Changing a minibinder against a SEC-C motif-containing protein

The target is a SEC-C motif-containing protein from Halobacteroidaceae, or possibly one domain of it.

Target sequence: MSKKIGRNDRCPCGSGRKYKKCCINKFVTNKFIQWEINARDILISEPKNDDIVKIFFNVLDIIDRRDWKGACHATCAVLYVLFSEIGLKPTLCLGEVKYSNIVFDHSWIEISNNVYDAAIFKTIHGDMLFSPIINGVSVDTKQPPKAEYGIVSGQAISAYAKKIKNTSFEKYMSNYPERKNGLWDFVKIIAKKISLDVNIQELKSKYSNVKWSDK

Starting binder: EIDIENIDEPGFVKEFYENRHLWGVLAISMTDEEKKRLRKRAEEVRDNSPSDEERKKAKKILKEFFDR

Folding the sequences together gives this model.
Amino acid sequence: MSKKIGRNDRCPCGSGRKYKKCCINKFVTNKFIQWEINARDILISEPKNDDIVKIFFNVLDIIDRRDWKGACHATCAVLYVLFSEIGLKPTLCLGEVKYSNIVFDHSWIEISNNVYDAAIFKTIHGDMLFSPIINGVSVDTKQPPKAEYGIVSGQAISAYAKKIKNTSFEKYMSNYPERKNGLWDFVKIIAKKISLDVNIQELKSKYSNVKWSDK
Amino acid sequence: EIDIENIDEPGFVKEFYENRHLWGVLAISMTDEEKKRLRKRAEEVRDNSPSDEERKKAKKILKEFFDR
């Protein structure tokens, strides 16, 4: 694989601007379009497939627009609530993922034992070109992902993952920085885009006992 | 990992912002005194740093971590 263009490198288009201020957004936008087409193919036979695609790609848009590197716990919490609200039965997973020679702590969603992972798009261990996973399939290739989920390395769980597991889900969601109602605000914003009118106080009560499942 | 004991070190504000994936945990685990120190440090960097990048990141910490 050829060397990647750095975000602060001169843009290859010849504009003289940094890549991150020039063509990087066009590249990401084109990928999202192709990924959404692929995701609809992957999910063609799944119930609620249109809502799943809309939820997932709105979370990807948040990750991209906010440059949310390594925000796997936050994005999975949002996905968990939204997938639950449309009637699916997601599992909020925490464990280890191996990609090539790299092993890292990660959070993902499983539905019927199939992985959904938006946050792998922007991990702290690499650049933002990792393919998201939908229904256990790489969105980029429509083939099994190269990432291996739920491996056992023998390493201790990170201090941050331990703290999140020991904090109530409602507290984690409500106290997340950046918005007045924390992550509940993102849930409400995305729910509105799929014509689902949610009440934050009711969501807080409904999801108060949610826990990450160790994998 | 971010070492909160280093709040006053050069470059800490940039490091804190670049690790914003940790902010959810830090918001619930930092003591009120640690948050007060960080806010004061971010205000100092916002107002006094010669670096445009550091001033911008300090402003974002104040807005997005504290004054949301």

All structures and binding outcomes here are computational predictions, and none comes from an assay.

The first variant carries E to Q at position 1 of the binder, and its predicted affinity matches that of the starting design. Neither can be placed reliably on the target, so there are no contacts to compare. The starting design remains the parent, the design on which the next mutations are made.

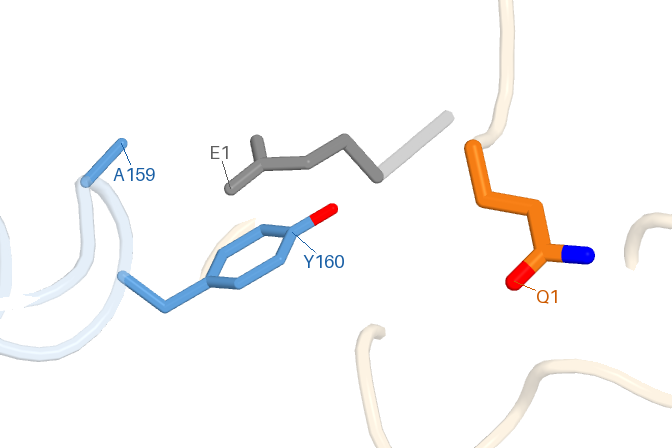
E to Q at binder position 1 near target A159 and Y160, with the old side chain gray, the new one orange and target residues blue. In every panel, a dashed line is a polar contact in that particular model; the discussion ignores those that don't recur across predictions.

Together, E to N at position 64 and R to S at position 68 push predicted binding downward. They remove charges from the binder's fourth helix and its tail, but with the pose still uncertain, contacts cannot explain the drop. The parent stays.

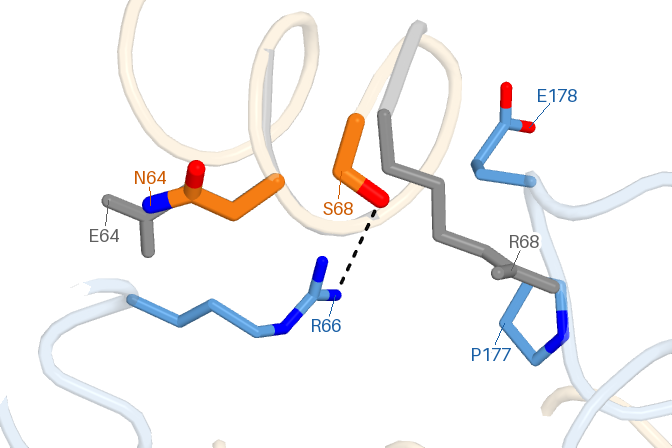
E to N at position 64 and R to S at position 68 near target R66, P177 and E178, with the old binder laid onto the new pose.

Next comes I to V at position 28, and the result is a tighter predicted binder than the parent. A credible pose appears, with V28, in the second helix, resting against target T167, K171 and N175. The shorter side chain may help this helix settle, though there is no earlier pose to check that against. This variant becomes the parent.

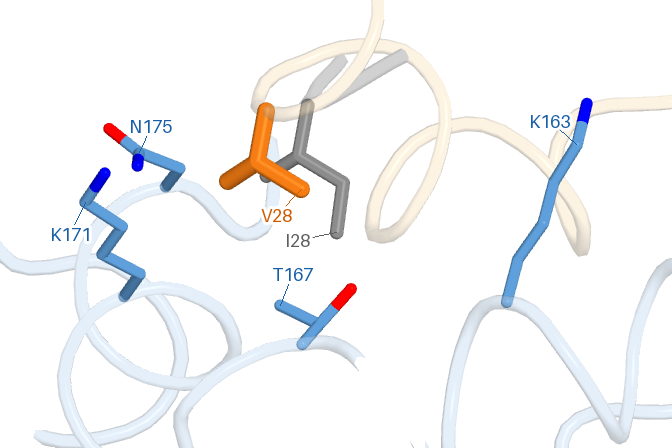
I to V at position 28, with target K163, T167, K171 and N175.

What E to A at position 64 produces is much tighter predicted binding. Binder E64 lies against target E178, putting like charges side by side. A64 keeps that contact and the backbone-to-backbone hydrogen bond to E178, so the gain probably comes from relieving repulsion. Binder A27 also comes to touch target P177. The mutation is carried forward.

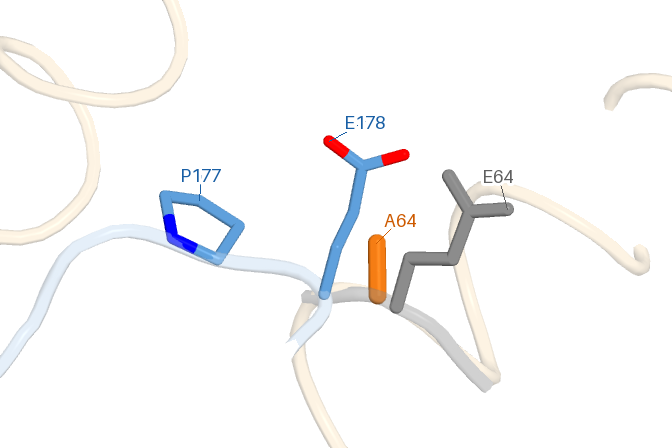
E to A at position 64, with target P177 and E178.

With F to L at position 65, predicted affinity falls far below the parent's. Binder F65, in the fourth helix, lies against target P177, and with L65 the complex has no dependable pose. Aromatic rings stack well on proline, which a branched leucine may imitate poorly. F65 stays.

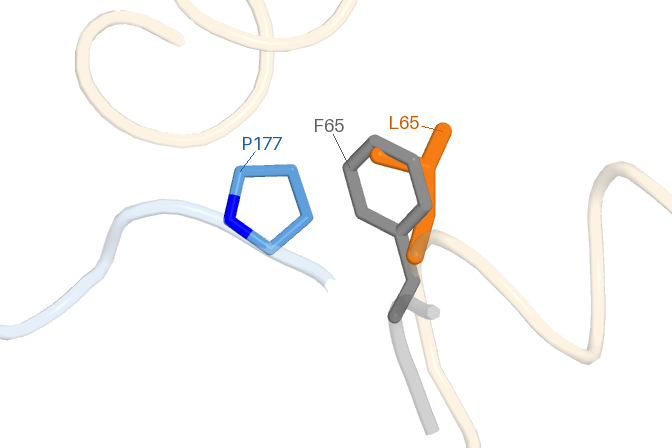
F to L at position 65, with target P177.

Changing V to G at position 28 lowers predicted binding. Binder V28 sits against target T167 and N175, whereas G28 only grazes those residues, K171 and Y172. Binder H21 also loses target G70, and binder A64 no longer nestles against target E178. The site seems to need a side chain to fill it, and V28 is kept.

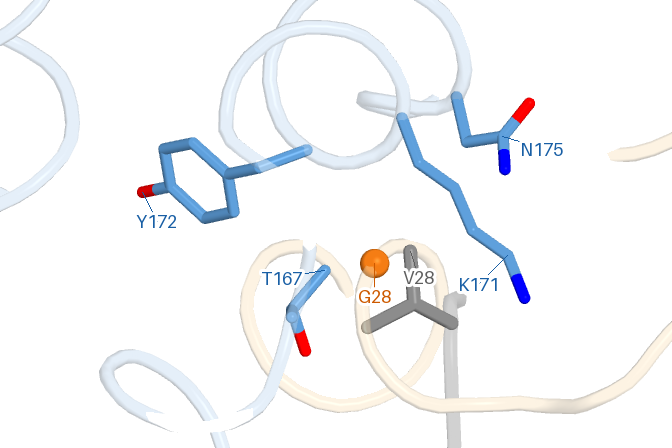
V to G at position 28, with target T167, K171, Y172 and N175.

The next variant combines H to F at position 21, V to L at position 25 and F to L at position 65, and is a looser predicted binder than the parent. Binder F21 keeps target I124 but loses G70. Binder L25 keeps target Y160 and I164 while trading K163 for Y172, and binder L65 still meets target P177. Leucine at 65 is costly by itself, so the other mutations cannot be judged separately. None is kept.

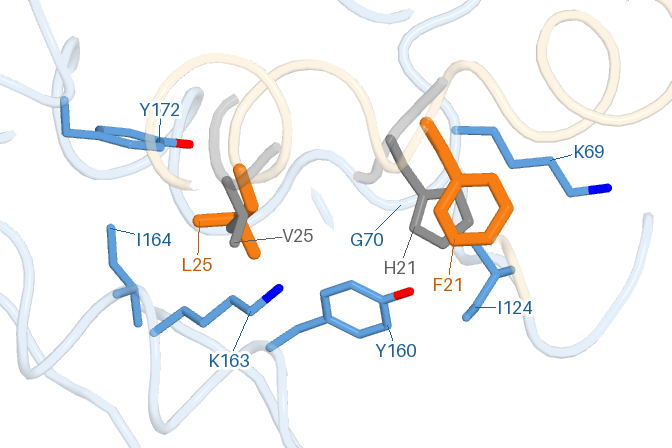
H to F at position 21 and V to L at position 25, with target K69, G70, I124, Y160, K163, I164 and Y172.

Pairing V to Q at position 28 with A to K at position 64 yields much weaker predicted binding. The pose becomes uncertain, leaving no trustworthy counterpart to binder V28's contacts with target T167 and N175, or binder A64's with target E178. Both mutations put a longer, polar side chain in place of a compact nonpolar one, and either could be responsible. The parent is unchanged.

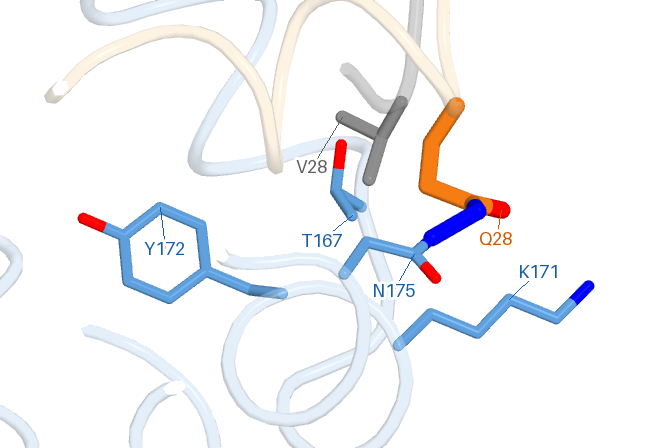
V to Q at position 28, with target T167, K171, Y172 and N175.

With E to Q at position 1 and V to I at position 28, predicted affinity rises above the parent's. Binder E1 has no lasting contact, but Q1 touches target Y160 and hydrogen bonds to it. Binder I28 keeps target T167 and exchanges N175 for K163 and Y172, where its extra carbon may add nonpolar contact. Both are carried forward, and neither can take the credit alone. Earlier, Q1 made no difference and valine beat isoleucine, so a mutation's value can depend on the rest of the design.

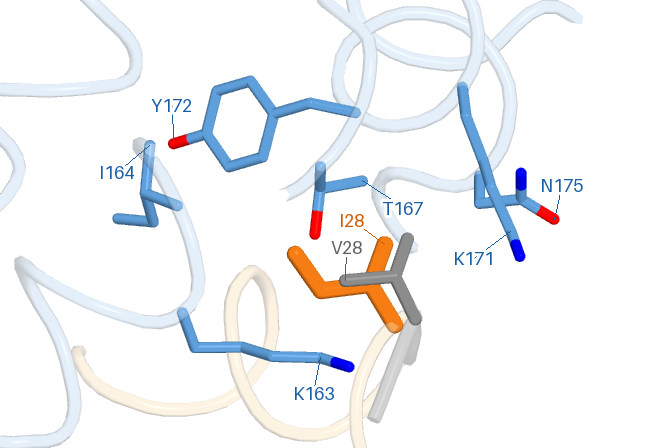
V to I at position 28, with target K163, I164, T167, K171, Y172 and N175.

Together, L to N at position 22 and F to L at position 65 send predicted binding sharply downward. Binder residue 22 still touches target Y160, and binder residue 65 still touches target P177, so lost partners do not explain it. Polar asparagine may suit the tyrosine ring less well than leucine does, but L65 could account for the drop alone. Both are discarded.

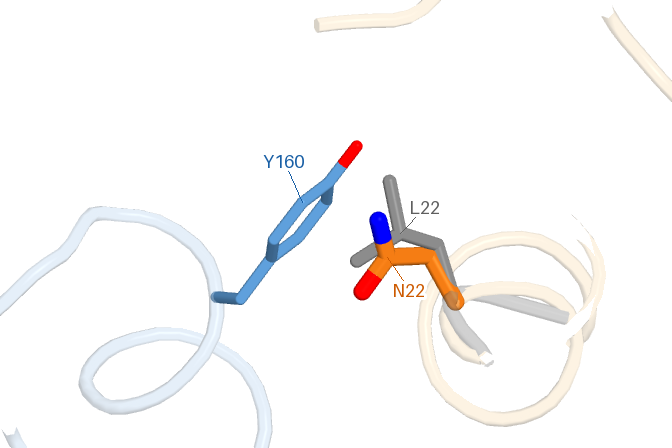
L to N at position 22, with target Y160.

Next is A to R at position 64, which gives a far looser predicted binder. Binder R64 keeps the backbone hydrogen bond to target E178 and adds a salt bridge to it. It also hydrogen bonds to the backbone of target R66, which brings it near that residue's positive charge. Elsewhere, binder R20 gains a hydrogen bond to the backbone of target D67, and binder R68 swaps its backbone partner S174 for K180. Repulsion and the shifted tail may outweigh the new bonds. With both target charges nearby, neutral A64 looks the better fit, and it stays.

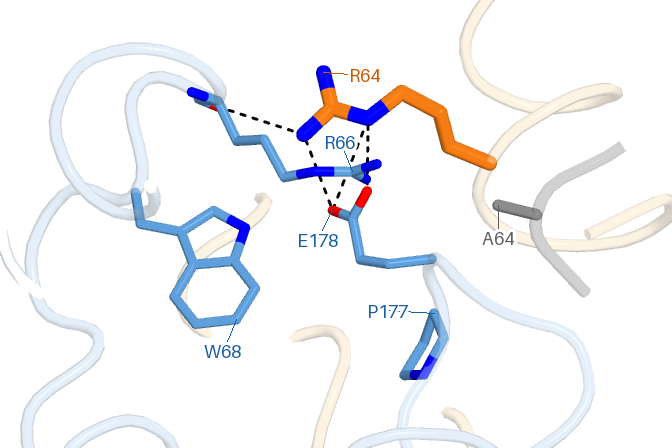
A to R at position 64, with target R66, W68, P177 and E178.

What R to I at position 68 produces is much weaker predicted binding. Binder R68 hydrogen bonds to the backbone of target S174, Y176 and R179, and lies along P177, R179 and K180. I68 makes no persistent contact, presumably because it has neither arginine's reach nor its hydrogen bond donors. R68 is retained.

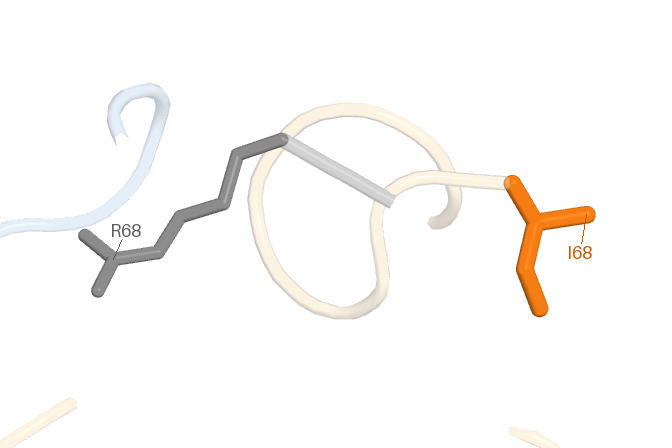
R to I at position 68, with the old binder laid onto the new pose and no target residue close enough to draw.

With G to A at position 24, predicted affinity drops steeply. Binder G24, in the second helix, only brushes target Y172, Y176 and P177, while A24 presses against the tyrosines. More contact need not help: the helix probably approaches so closely here that even a methyl group crowds it. G24 stays.

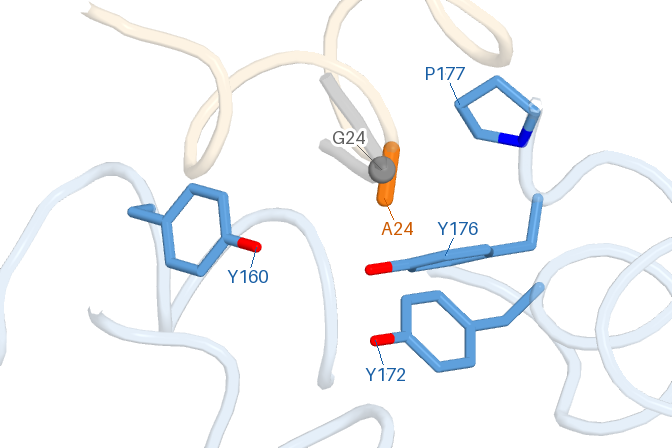
G to A at position 24, with target Y160, Y172, Y176 and P177.

Combining Q to L at position 1, R to E at position 20 and R to A at position 68 drives predicted binding far down. No reliable pose remains. The mutations remove the side chains that hydrogen bond to target Y160 and to the loop around P177, and reverse the charge that pairs with target D67. Their effects cannot be separated here, and the parent stands.

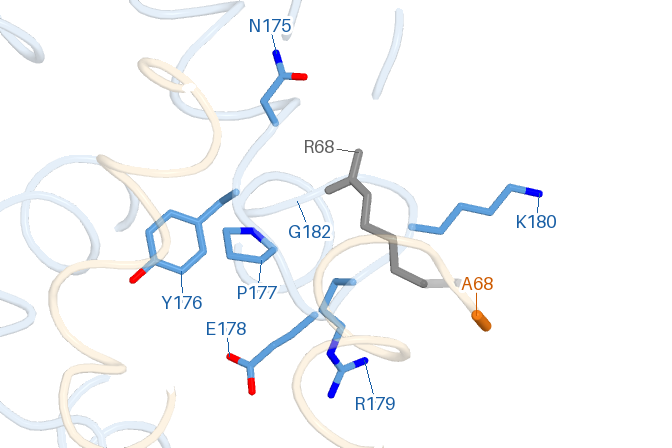
R to A at position 68 near target N175 through K180 and G182, with the variant laid onto the earlier design's pose.

Tested alone, R to A at position 68 gives a much looser predicted binder than the parent. Binder A68 has no stable contact with the target loop that R68 grips. This mutation is therefore enough for a large loss, whatever its companions did in the previous variant. R68 stays.

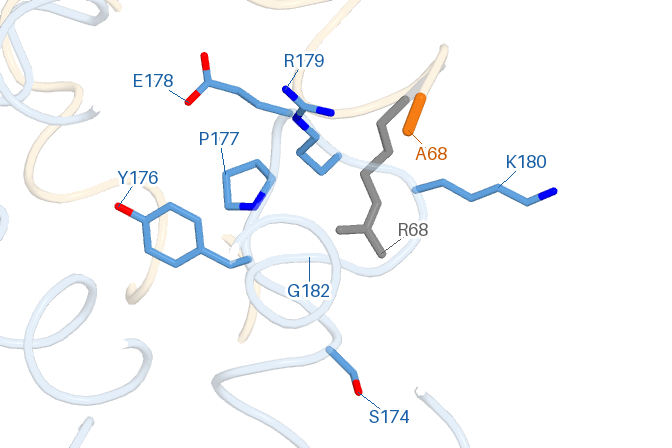
R to A at position 68, with target S174, Y176 through K180 and G182.

The combination of R to K at position 20, D to E at position 52 and E to A at position 54 produces tighter predicted binding. Binder R20 forms a salt bridge with target D67, whereas K20 forms one with target E178. Positions 52 and 54, in the fourth helix, make no sustained target contact before or after. The new pairing is a plausible cause, but indirect effects on the helix or overall charge cannot be excluded. All three enter the parent.

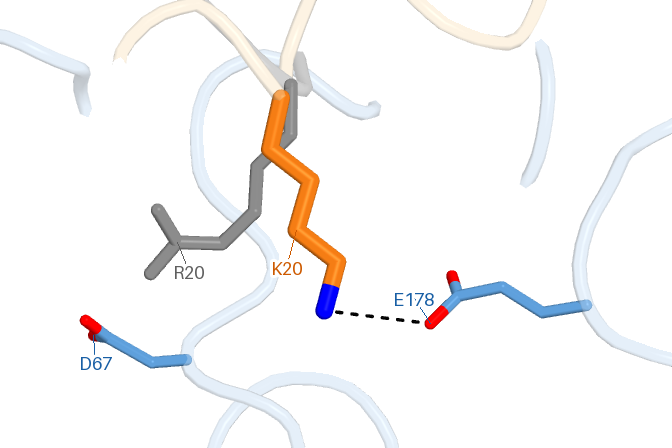
R to K at position 20, with target D67 and E178.

With R to D at position 68, predicted affinity is far lower than the parent's. Binder D68 loses hold of the target loop, probably because a short acidic side chain cannot donate hydrogen bonds to backbone oxygens as arginine does. Binder A27 also loses target P177, and a new hydrogen bond from binder K20 to the backbone of target R66 does not compensate. The parent keeps R68.

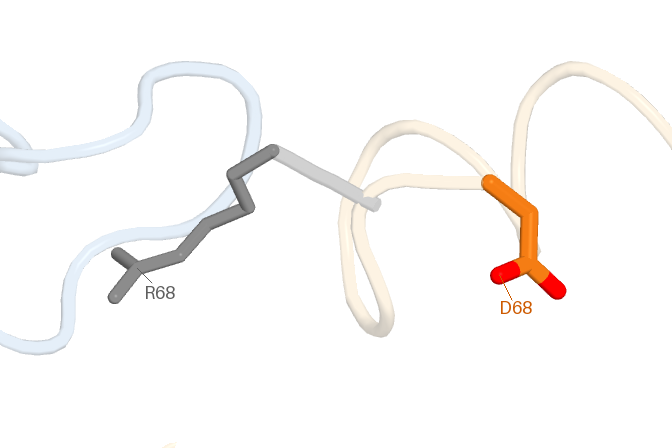
R to D at position 68, with the old binder laid onto the new pose and no target residue close enough to draw.

Changing A to V at position 27 moves predicted binding downward. Binder V27 keeps target P177 and adds N175. Around it, binder W23 gains P177, binder R68 trades P177 for N175, and binder I28 loses target Y172. The bulkier side chain seems to nudge its neighbors out of better positions, and A27 is kept.

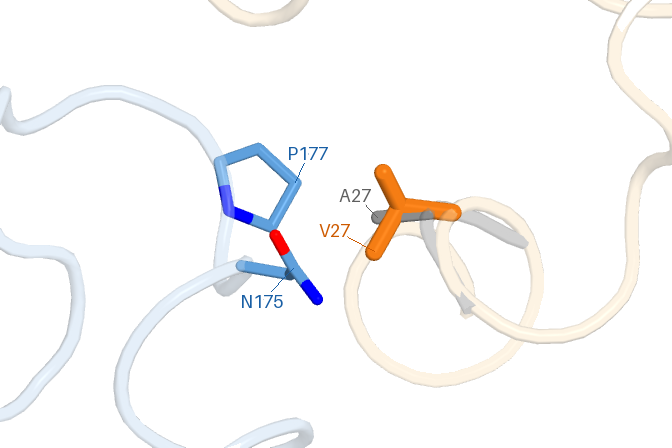
A to V at position 27, with target N175 and P177.

The best design overall is the current parent, predicted to bind far better than the start and with a confidently modelled interface. It carries E to Q at position 1, R to K at position 20, D to E at position 52, E to A at position 54 and E to A at position 64. Position 28 is back to isoleucine.

Final binder: QIDIENIDEPGFVKEFYENKHLWGVLAISMTDEEKKRLRKRAEEVRDNSPSEEARKKAKKILKAFFDR

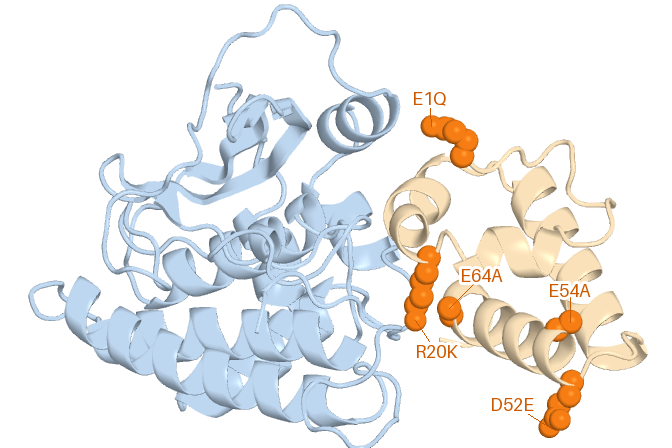
The whole final complex, with the target pale blue, the binder pale orange and side chains that differ from the start as orange spheres.

The predictions favor a binder that lays its second helix against the target's Y160 to Y172 surface and holds the loop around P177 with its C-terminal end. On that helix, nonpolar L22, V25 and I28 together cover target Y160, K163, I164, T167 and Y172. Position 28 does well with isoleucine or valine, depending on context, and poorly with glycine. Binder H21 meets target I124, while binder W23 and K20 meet target E178, the lysine through a salt bridge. Positions 24 and 27 are best left small, as glycine and alanine. Binder Q1's hydrogen bond to target Y160 is absent from the final interface, so it is a less certain asset.

At the C-terminal end, the predictions favor small, neutral A64 beside target E178, aromatic F65 against target P177, and R68 donating hydrogen bonds to the target backbone at S174, Y176 and R179. They argue against either charge at position 64, leucine at position 65, added bulk at positions 24 and 27, and giving up the arginine at position 68.